# Sequence changes in a nanobody directed at a DUF4176 protein

The target is a DUF4176 domain-containing protein from Pasteurellaceae.

Target sequence: MNNQLSFANRLLPIGSVIRLTGSLPEQKVLIINRVVAGKWKGENGYFEYAGCKHVVGAIENDYFYFNSENIEEVLFAGYVDDSEIELQKDYKNFLEETKLKKLNIV

Starting nanobody, numbered sequentially along the chain: QVQLQESGGGLVQSGGSLRLSCAASRNSFLPLAMGWYRQAPGNQRELVASITNKGRTNYVDSVKGRFTISRDIAENTVYLQMNSLNPEDTAVYYCKGEYQSGMEAVPYWGKGTQVTVSS

Modelled complex:
């Protein structure tokens, strides 16, 4: 309950470890980037997250783009300091001002 | 890199049943959708059934009510249960997996398994 409310209009920190819906139980994703602009199936927009395989790290095209609704479980929330808090404020401003649509992988 | 292996095909009499399996290699990651396609001689490959990573299914009209697609996430396997088979279902059946690679959705295909329905 409270964890779900903590994610409302907020980003998980860099370094968070999660599981994606429909992935194998052992497949964990490390969040390495957030608010990533791109083109998906011909549509320009942004994803909330980019991640890589937790244990291996980022290699070649083994990046995964997704949003909070694609997350099955949060296993570890990353480090939060004052700079993270400031980034969350910037994210709120981005959400209010952006013309980019939020992309969906499915 | 993703490898898909079909099994369960064969010869069956009209009215019979078969269950196809498609095992994906464990290095496959984050499937967007899995599906079954079929190709009879002289025809183009056509969609039979698909299932998304959230479990939403879709079927071609000719198999609705007779075929069921399902997925076992823990076994990394998708199934096609085929009931009330008729000779028009005779085809090579291919497993397709759609996976995310960077900012693209990339299809992978299995080698196919023959299903032959005798009258």
């Amino acid at each position: 309950m409270n964890n779900q409310l903590s994610f409302a209009n907020r980003l998980l920190p860099i370094g968070s470890v999660i599981r994606l819906t429909g992935s194998l139980p052992e497949q964990k994703v490390l969040i390495i980037n957030r608010v990533v602009a791109g083109k998906w199936k011909g549509e320009n927009g942004y994803f909330e997250y980019a991640g890589c395989k937790h244990v291996v790290g980022a290699i070649e095209n083994d990046y995964f783009y997704f949003n909070s609704e694609n997350i099955e479980e949060v296993l570890f929330a990353g480090y939060v300091d004052d700079s993270e808090i400031e980034l969350q404020k910037d994210y709120k401003n981005f959400l209010e001002e952006t013309k980019l649509k939020k992309l969906n992988i499915v | 890199q993703v490898q898909l292996q079909e099994s369960g095909g064969g010869l069956v009499q009209s009215g019979g049943s078969l269950r196809l399996s498609c095992a994906a290699s464990r290095n496959s990651f984050l499937p967007l959708a899995m599906g079954w396609y079929r190709q009879a001689p002289g025809n183009q490959r056509e969609l039979v059934a698909s299932i998304t990573n959230k479990g939403r299914t879709n079927y071609v009209d000719s198999v609705k009510g007779r075929f069921t697609i399902s997925r076992d996430i823990a076994e990394n396997t998708v199934y096609l249960q085929m009931n009330s088979l008729n000779p028009e279902d005779t085809a090579v059946y291919y497993c397709k997996g759609e996976y995310q690679s960077g900012m693209e959705a990339v299809p992978y295909w299995g080698k196919g398994t023959q299903v032959t329905v005798s009258s």

All structures and effects described here come from computational prediction, and none has been confirmed by experiment.

## Round 1: S28->K

The CDR1 change S28->K is predicted to be tolerated, with no clear gain. Serine hydrogen-bonds to target Q27 through its backbone, whereas lysine only grazes target Q27 and D62. The longer, charged side chain appears to find no useful partner, and the starting design remains the current lead.

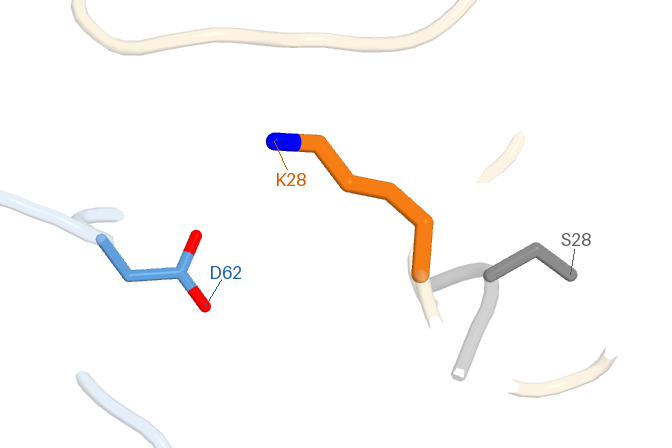
S28->K beside target D62, with the old side chain in gray, the new one in orange and the target in blue. Here and below, any dashes link polar atoms that lie close in one sampled model; a bond that most other predictions lack is treated as absent in the text.

## Round 2: T52->F + M103->V

Predicted affinity falls sharply with T52->F + M103->V, and the pair is dropped. In the current lead, T52 in CDR2 only brushes target V106, while M103 in CDR3 rests against target F47 and Y65. The variant cannot be placed reliably on the target. Valine may be too short to reach those rings, but the bulky phenylalanine could also be responsible.

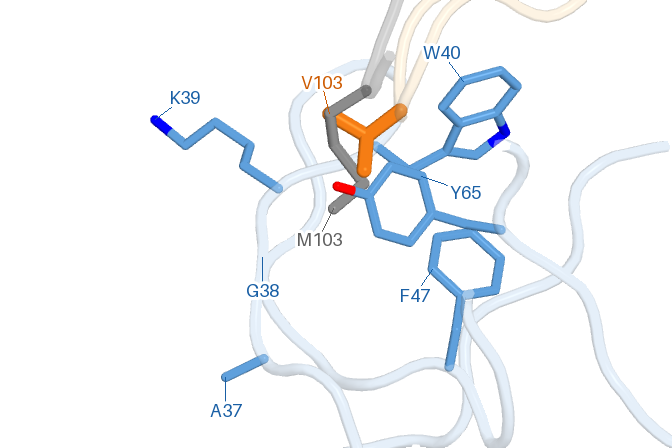
M103->V overlaid on the earlier pose, near target K39, F47 and Y65.

## Round 3: L30->D + S101->V

L30->D + S101->V is predicted to weaken binding and is not kept. L30 in CDR1 lies against target L20 and F64, while S101 in CDR3 has no stable contact. The variant's binding mode is uncertain. A carboxylate facing two hydrophobic side chains is a plausible cause, although neither change is tested alone.

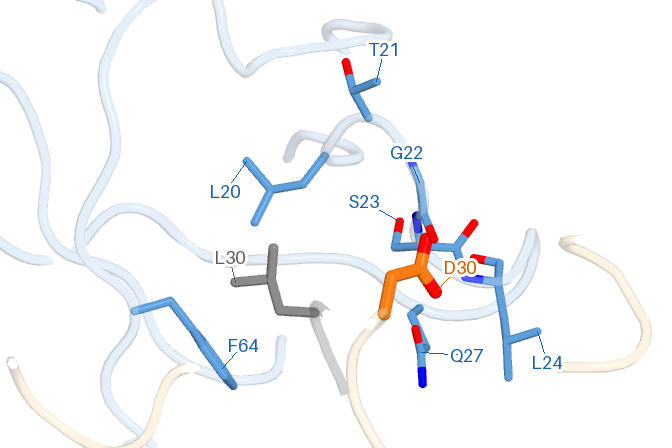
L30->D overlaid on the earlier pose, near target L20, Q27 and F64.

## Round 4: A33->R + P107->D

A33->R + P107->D is predicted to strengthen binding, and the variant becomes the current lead. Neither A33 in CDR1 nor P107 in CDR3 engages the target consistently, and nor does the new D107. R33 sits near target K41, a pairing of like charges that would normally be unfavorable. The direct contacts therefore do not explain the gain. Binder M103 adds packing against target K39, which may reflect a shift in CDR3.

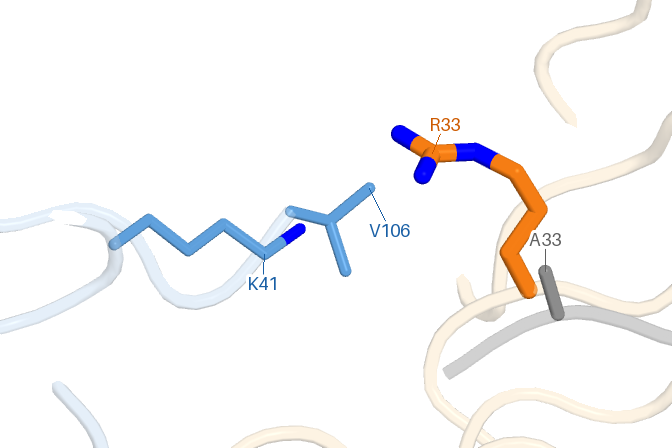
A33->R with target K41 and V106.

## Round 5: M103->Y

With M103->Y, predicted affinity falls, so methionine stays. Tyrosine keeps the contacts with target F47 and Y65, trades target K39 for G38, and hydrogen-bonds to the backbone of target A37. The added bond does not yield a better design, perhaps because a rigid ring fits this surface less well than a flexible chain.

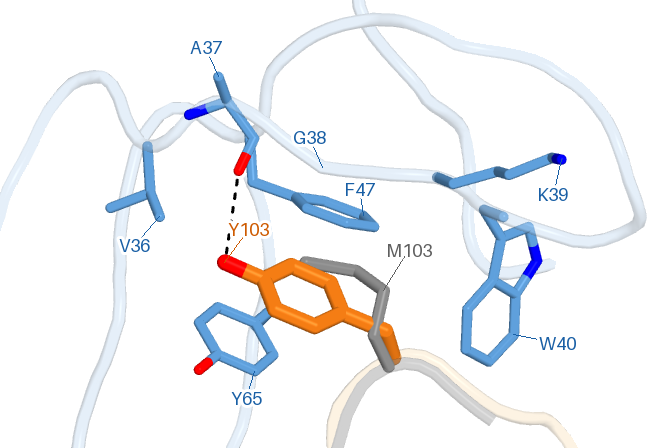
M103->Y among target A37, G38, K39, F47 and Y65.

## Round 6: Q100->K

Q100->K in CDR3 is predicted to be severely damaging and is rejected. Glutamine packs against target W40, F64 and Y65 and forms a hydrogen bond with the Y65 backbone. With lysine, no dependable complex emerges. The neutral amide probably suits this aromatic setting because it can bond to the main chain without burying a charge.

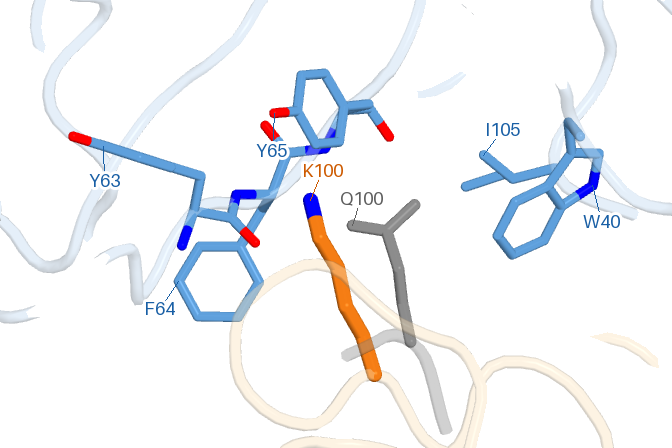
Q100->K superimposed on the earlier pose, with target W40, F64 and Y65.

## Round 7: M103->D

M103->D is predicted to weaken binding greatly, leaving the current lead in place. Methionine spans target K39, F47 and Y65, whereas the aspartate variant has no well-defined placement. A short, charged side chain is likely a poor substitute against the two aromatic rings, even with a lysine nearby.

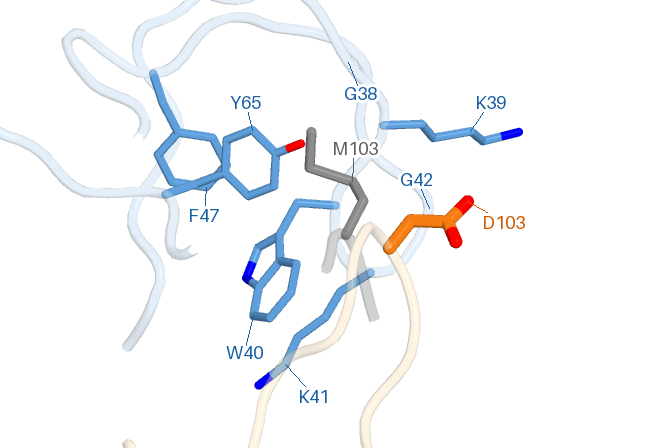
M103->D superimposed on the earlier pose, with target K39, F47 and Y65.

## Round 8: G102->F

Predicted affinity falls steeply with G102->F, and glycine is retained. This CDR3 residue makes only glancing contact with target W40, Y63 and Y65. Aromatic neighbors might seem to invite another ring, yet the variant cannot be positioned with confidence. There may be too little room, or the loop may need the backbone freedom of glycine.

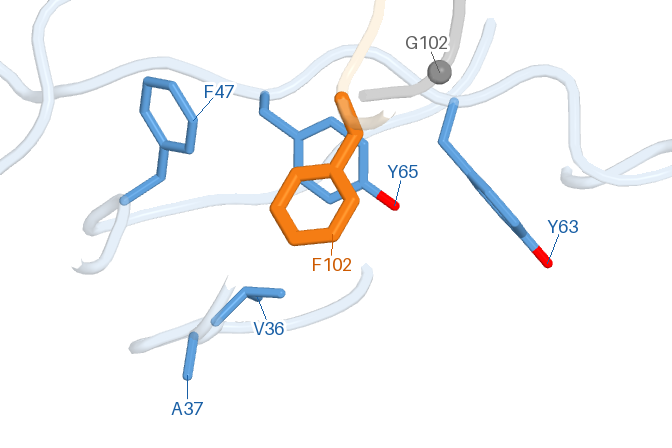
G102->F laid over the earlier pose, near target F47, Y63 and Y65.

## Round 9: S28->A

S28->A leaves predicted affinity essentially unchanged and is not adopted. Alanine preserves the hydrogen bond to target Q27. Because that bond uses the binder's backbone, the serine hydroxyl appears dispensable, consistent with the tolerance of lysine in round 1.

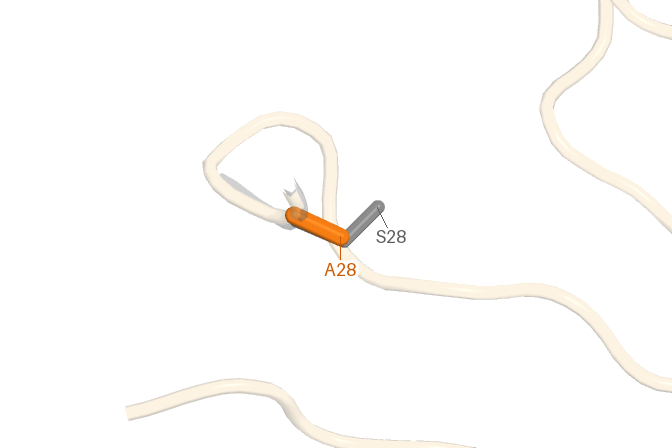
S28->A, with no target residue close enough to be drawn.

## Round 10: S28->V + L30->Y + K54->G + S101->R

The combination S28->V + L30->Y + K54->G + S101->R is predicted to be advantageous, and all four changes enter the current lead. V28 keeps the backbone bond to target Q27. Y30 still rests on target L20 but lacks leucine's packing against F64. In CDR2, K54 skims target T21, E69 and N70, while G54 skims only T21. Binder position 101 has no steady partner before or after. These contacts offer no clear reason for the gain, and no single change can be credited.

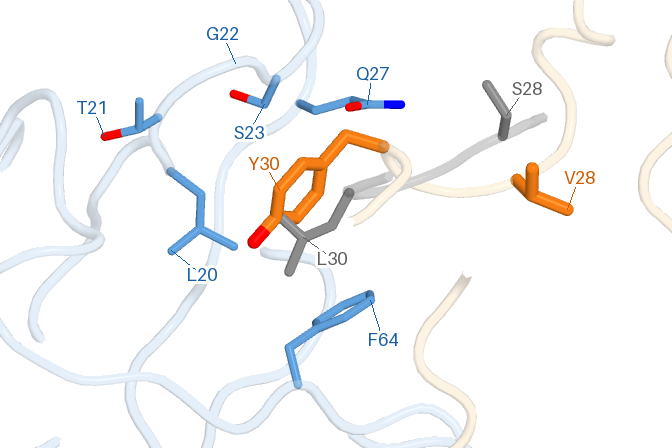
L30->Y and S28->V with target L20, T21, Q27 and F64.

## Round 11: R26->H + M103->N

R26->H + M103->N is predicted to be damaging and is set aside. R26 in CDR1 packs against target L24 and forms a salt bridge with target E26; the shorter, mostly neutral histidine does neither. Asparagine replaces methionine's packing with faint contacts to target K39, W40 and Y65. Elsewhere, binder Y30 gains a hydrogen bond to the target T21 backbone, and binder F29 loses its packing on target Q27. Losses at either changed position could account for the result.

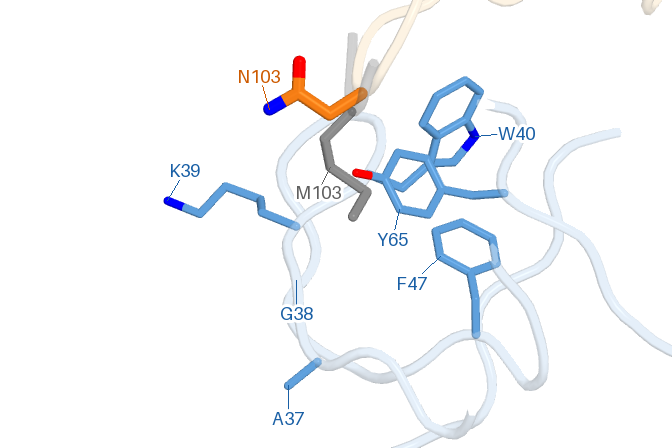
M103->N with target K39, W40, F47 and Y65.

## Round 12: L32->P + E104->S

A large fall in predicted affinity follows L32->P + E104->S, and neither change is kept. L32 in CDR1 contacts target W40 and I105, while E104 in CDR3 scarcely reaches W40. The variant yields no reliable pose. Proline is the likelier cause, since it removes leucine's hydrophobic reach and constrains the backbone, but its effect is not isolated.

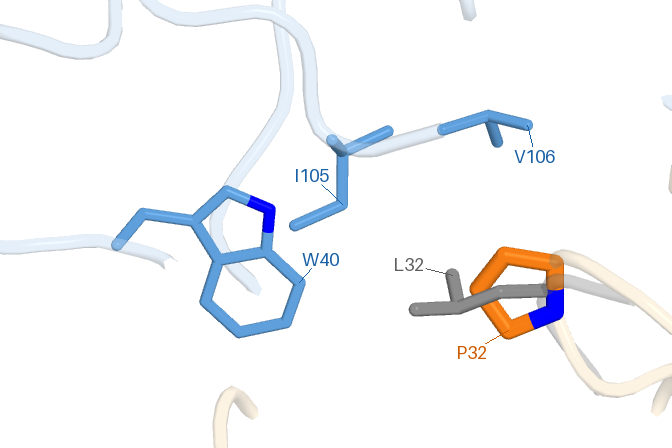
L32->P laid over the earlier pose, near target W40, I105 and V106.

## Round 13: T52->E

T52->E is predicted to be tolerated without benefit, so the current lead stands. Threonine now packs against target V106, and glutamate does the same, presumably through the nonpolar part of its side chain. The added charge gains no salt bridge.

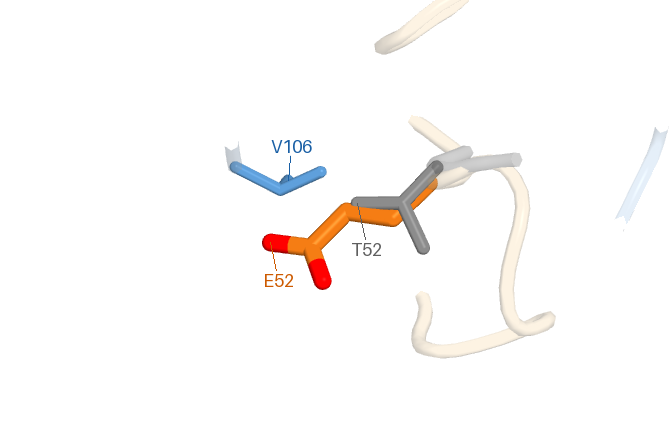
T52->E beside target V106.

## Round 14: V28->F + Y30->F + L32->R + N53->K

Together, V28->F + Y30->F + L32->R + N53->K are predicted to weaken binding drastically and are discarded. In the current lead, V28 bonds to target Q27, Y30 meets target L20, and L32 lies against target W40 and I105. N53 in CDR2 lightly touches target T21, G22 and V106. The variant's placement is too uncertain to assign contacts. Arginine at the hydrophobic position 32 is a reasonable suspect, though any of the four may contribute.

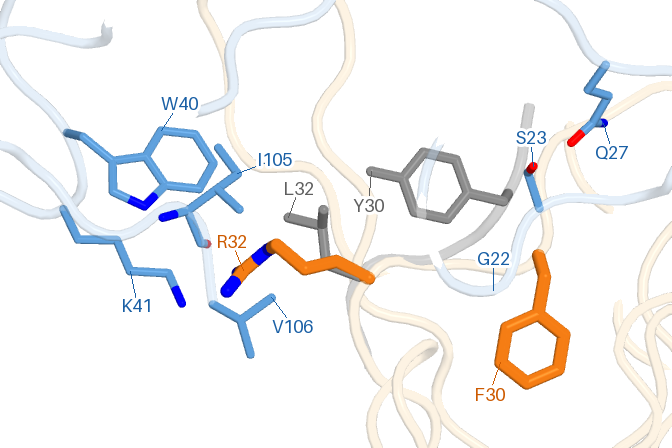
L32->R and Y30->F overlaid on the earlier pose, with target S23, Q27, W40, K41 and I105.

## Round 15: L32->I + A105->V

Predicted affinity falls with L32->I + A105->V, and the pair is not carried forward. Both positions still pack against target W40, but isoleucine loses leucine's contact with target I105. The salt bridge from binder E98 to target K41 also disappears, as does the packing of binder M103 on target K39. Both new side chains branch close to the backbone, which may disturb a close fit around W40 and displace CDR3.

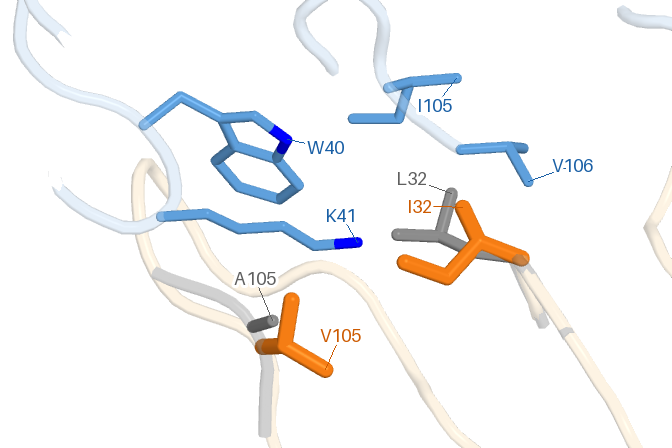
L32->I and A105->V with target W40, K41, I105 and V106.

## Round 16: Y30->H + M103->F

Y30->H + M103->F is predicted to weaken binding, and the current lead is unchanged. Histidine keeps target L20 and adds F64. Phenylalanine keeps target F47 and Y65 and exchanges K39 for V36 and G38. Broader contact thus brings no advantage. The loss of K39 echoes round 5 and suggests that rings suit binder position 103 less well, although histidine may share the responsibility.

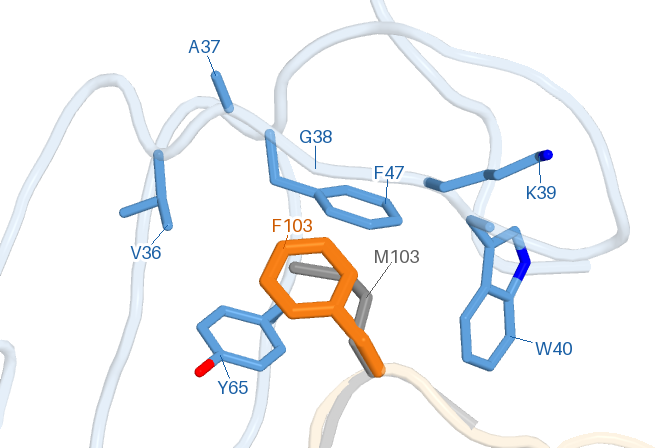
M103->F among target V36, G38, K39, F47 and Y65.

## Round 17: F29->Y

With F29->Y in CDR1, predicted affinity rises, and the variant becomes the current lead. Phenylalanine packs against target Q27, V29, K53 and F64, whereas tyrosine only grazes F64. Nearby, binder Y30 gains packing on target T21 and a hydrogen bond to its backbone. The backbone bond to target Q27 passes from binder V28 to N27, and binder Q100 loses its packing on target F64. Since Y29 itself makes less contact, the benefit may come from a repositioning of CDR1.

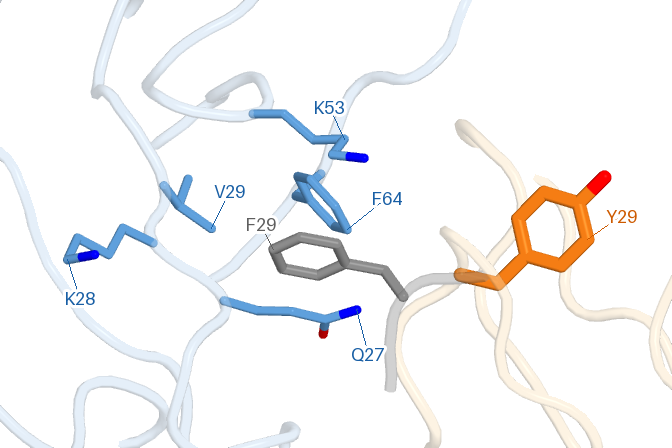
F29->Y with target Q27, K28, V29, K53 and F64.

## The resulting design

The best design is that of round 17: QVQLQESGGGLVQSGGSLRLSCAASRNVYYPLRMGWYRQAPGNQRELVASITNGGRTNYVDSVKGRFTISRDIAENTVYLQMNSLNPEDTAVYYCKGEYQRGMEAVDYWGKGTQVTVSS

It carries S28->V + F29->Y + L30->Y + A33->R + K54->G + S101->R + P107->D, and its predicted binding is far stronger than that of the starting nanobody. The interface is modelled with confidence.

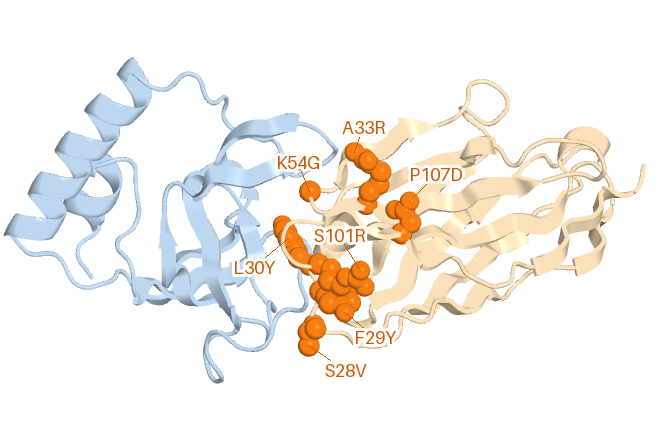
The whole complex, with the target in pale blue, the binder in pale orange and side chains that differ from the start as orange spheres.

## What the predictions favor

The predictions favor uncharged, closely fitting side chains against the target surface formed by W40, F47, Y65 and I105. Binder L32 and A105 pack against W40, and Q100 combines packing with a hydrogen bond to the target Y65 backbone. Flexible, nonpolar M103 reaches target K39, F47 and Y65, and every variant that replaces it fares worse. Glycine is preferred to a bulky ring at binder position 102.

Along target residues 20 to 27, the favored design has tyrosines at binder positions 29 and 30. Y30 supplies the direct packing, against target L20, T21, S23, F64 and I105, and bonds to the T21 backbone. The binder N27 backbone bonds to target Q27, and framework residues R71, I73 and N76, which are never varied, engage target G22 and L24. Salt bridges join binder R26 to target E26 and, elsewhere, binder E98 to target K41, which argues for keeping both charges. Binder positions 28 and 52 accept some variation, including lysine and glutamate respectively.

The clearest things to avoid in the binder are lysine at 100, phenylalanine at 102, and aspartate or tyrosine at 103, each predicted to be damaging on its own. Evidence from combined changes also weighs, less firmly, against aspartate at 30, replacing R26 or L32, and enlarging A105.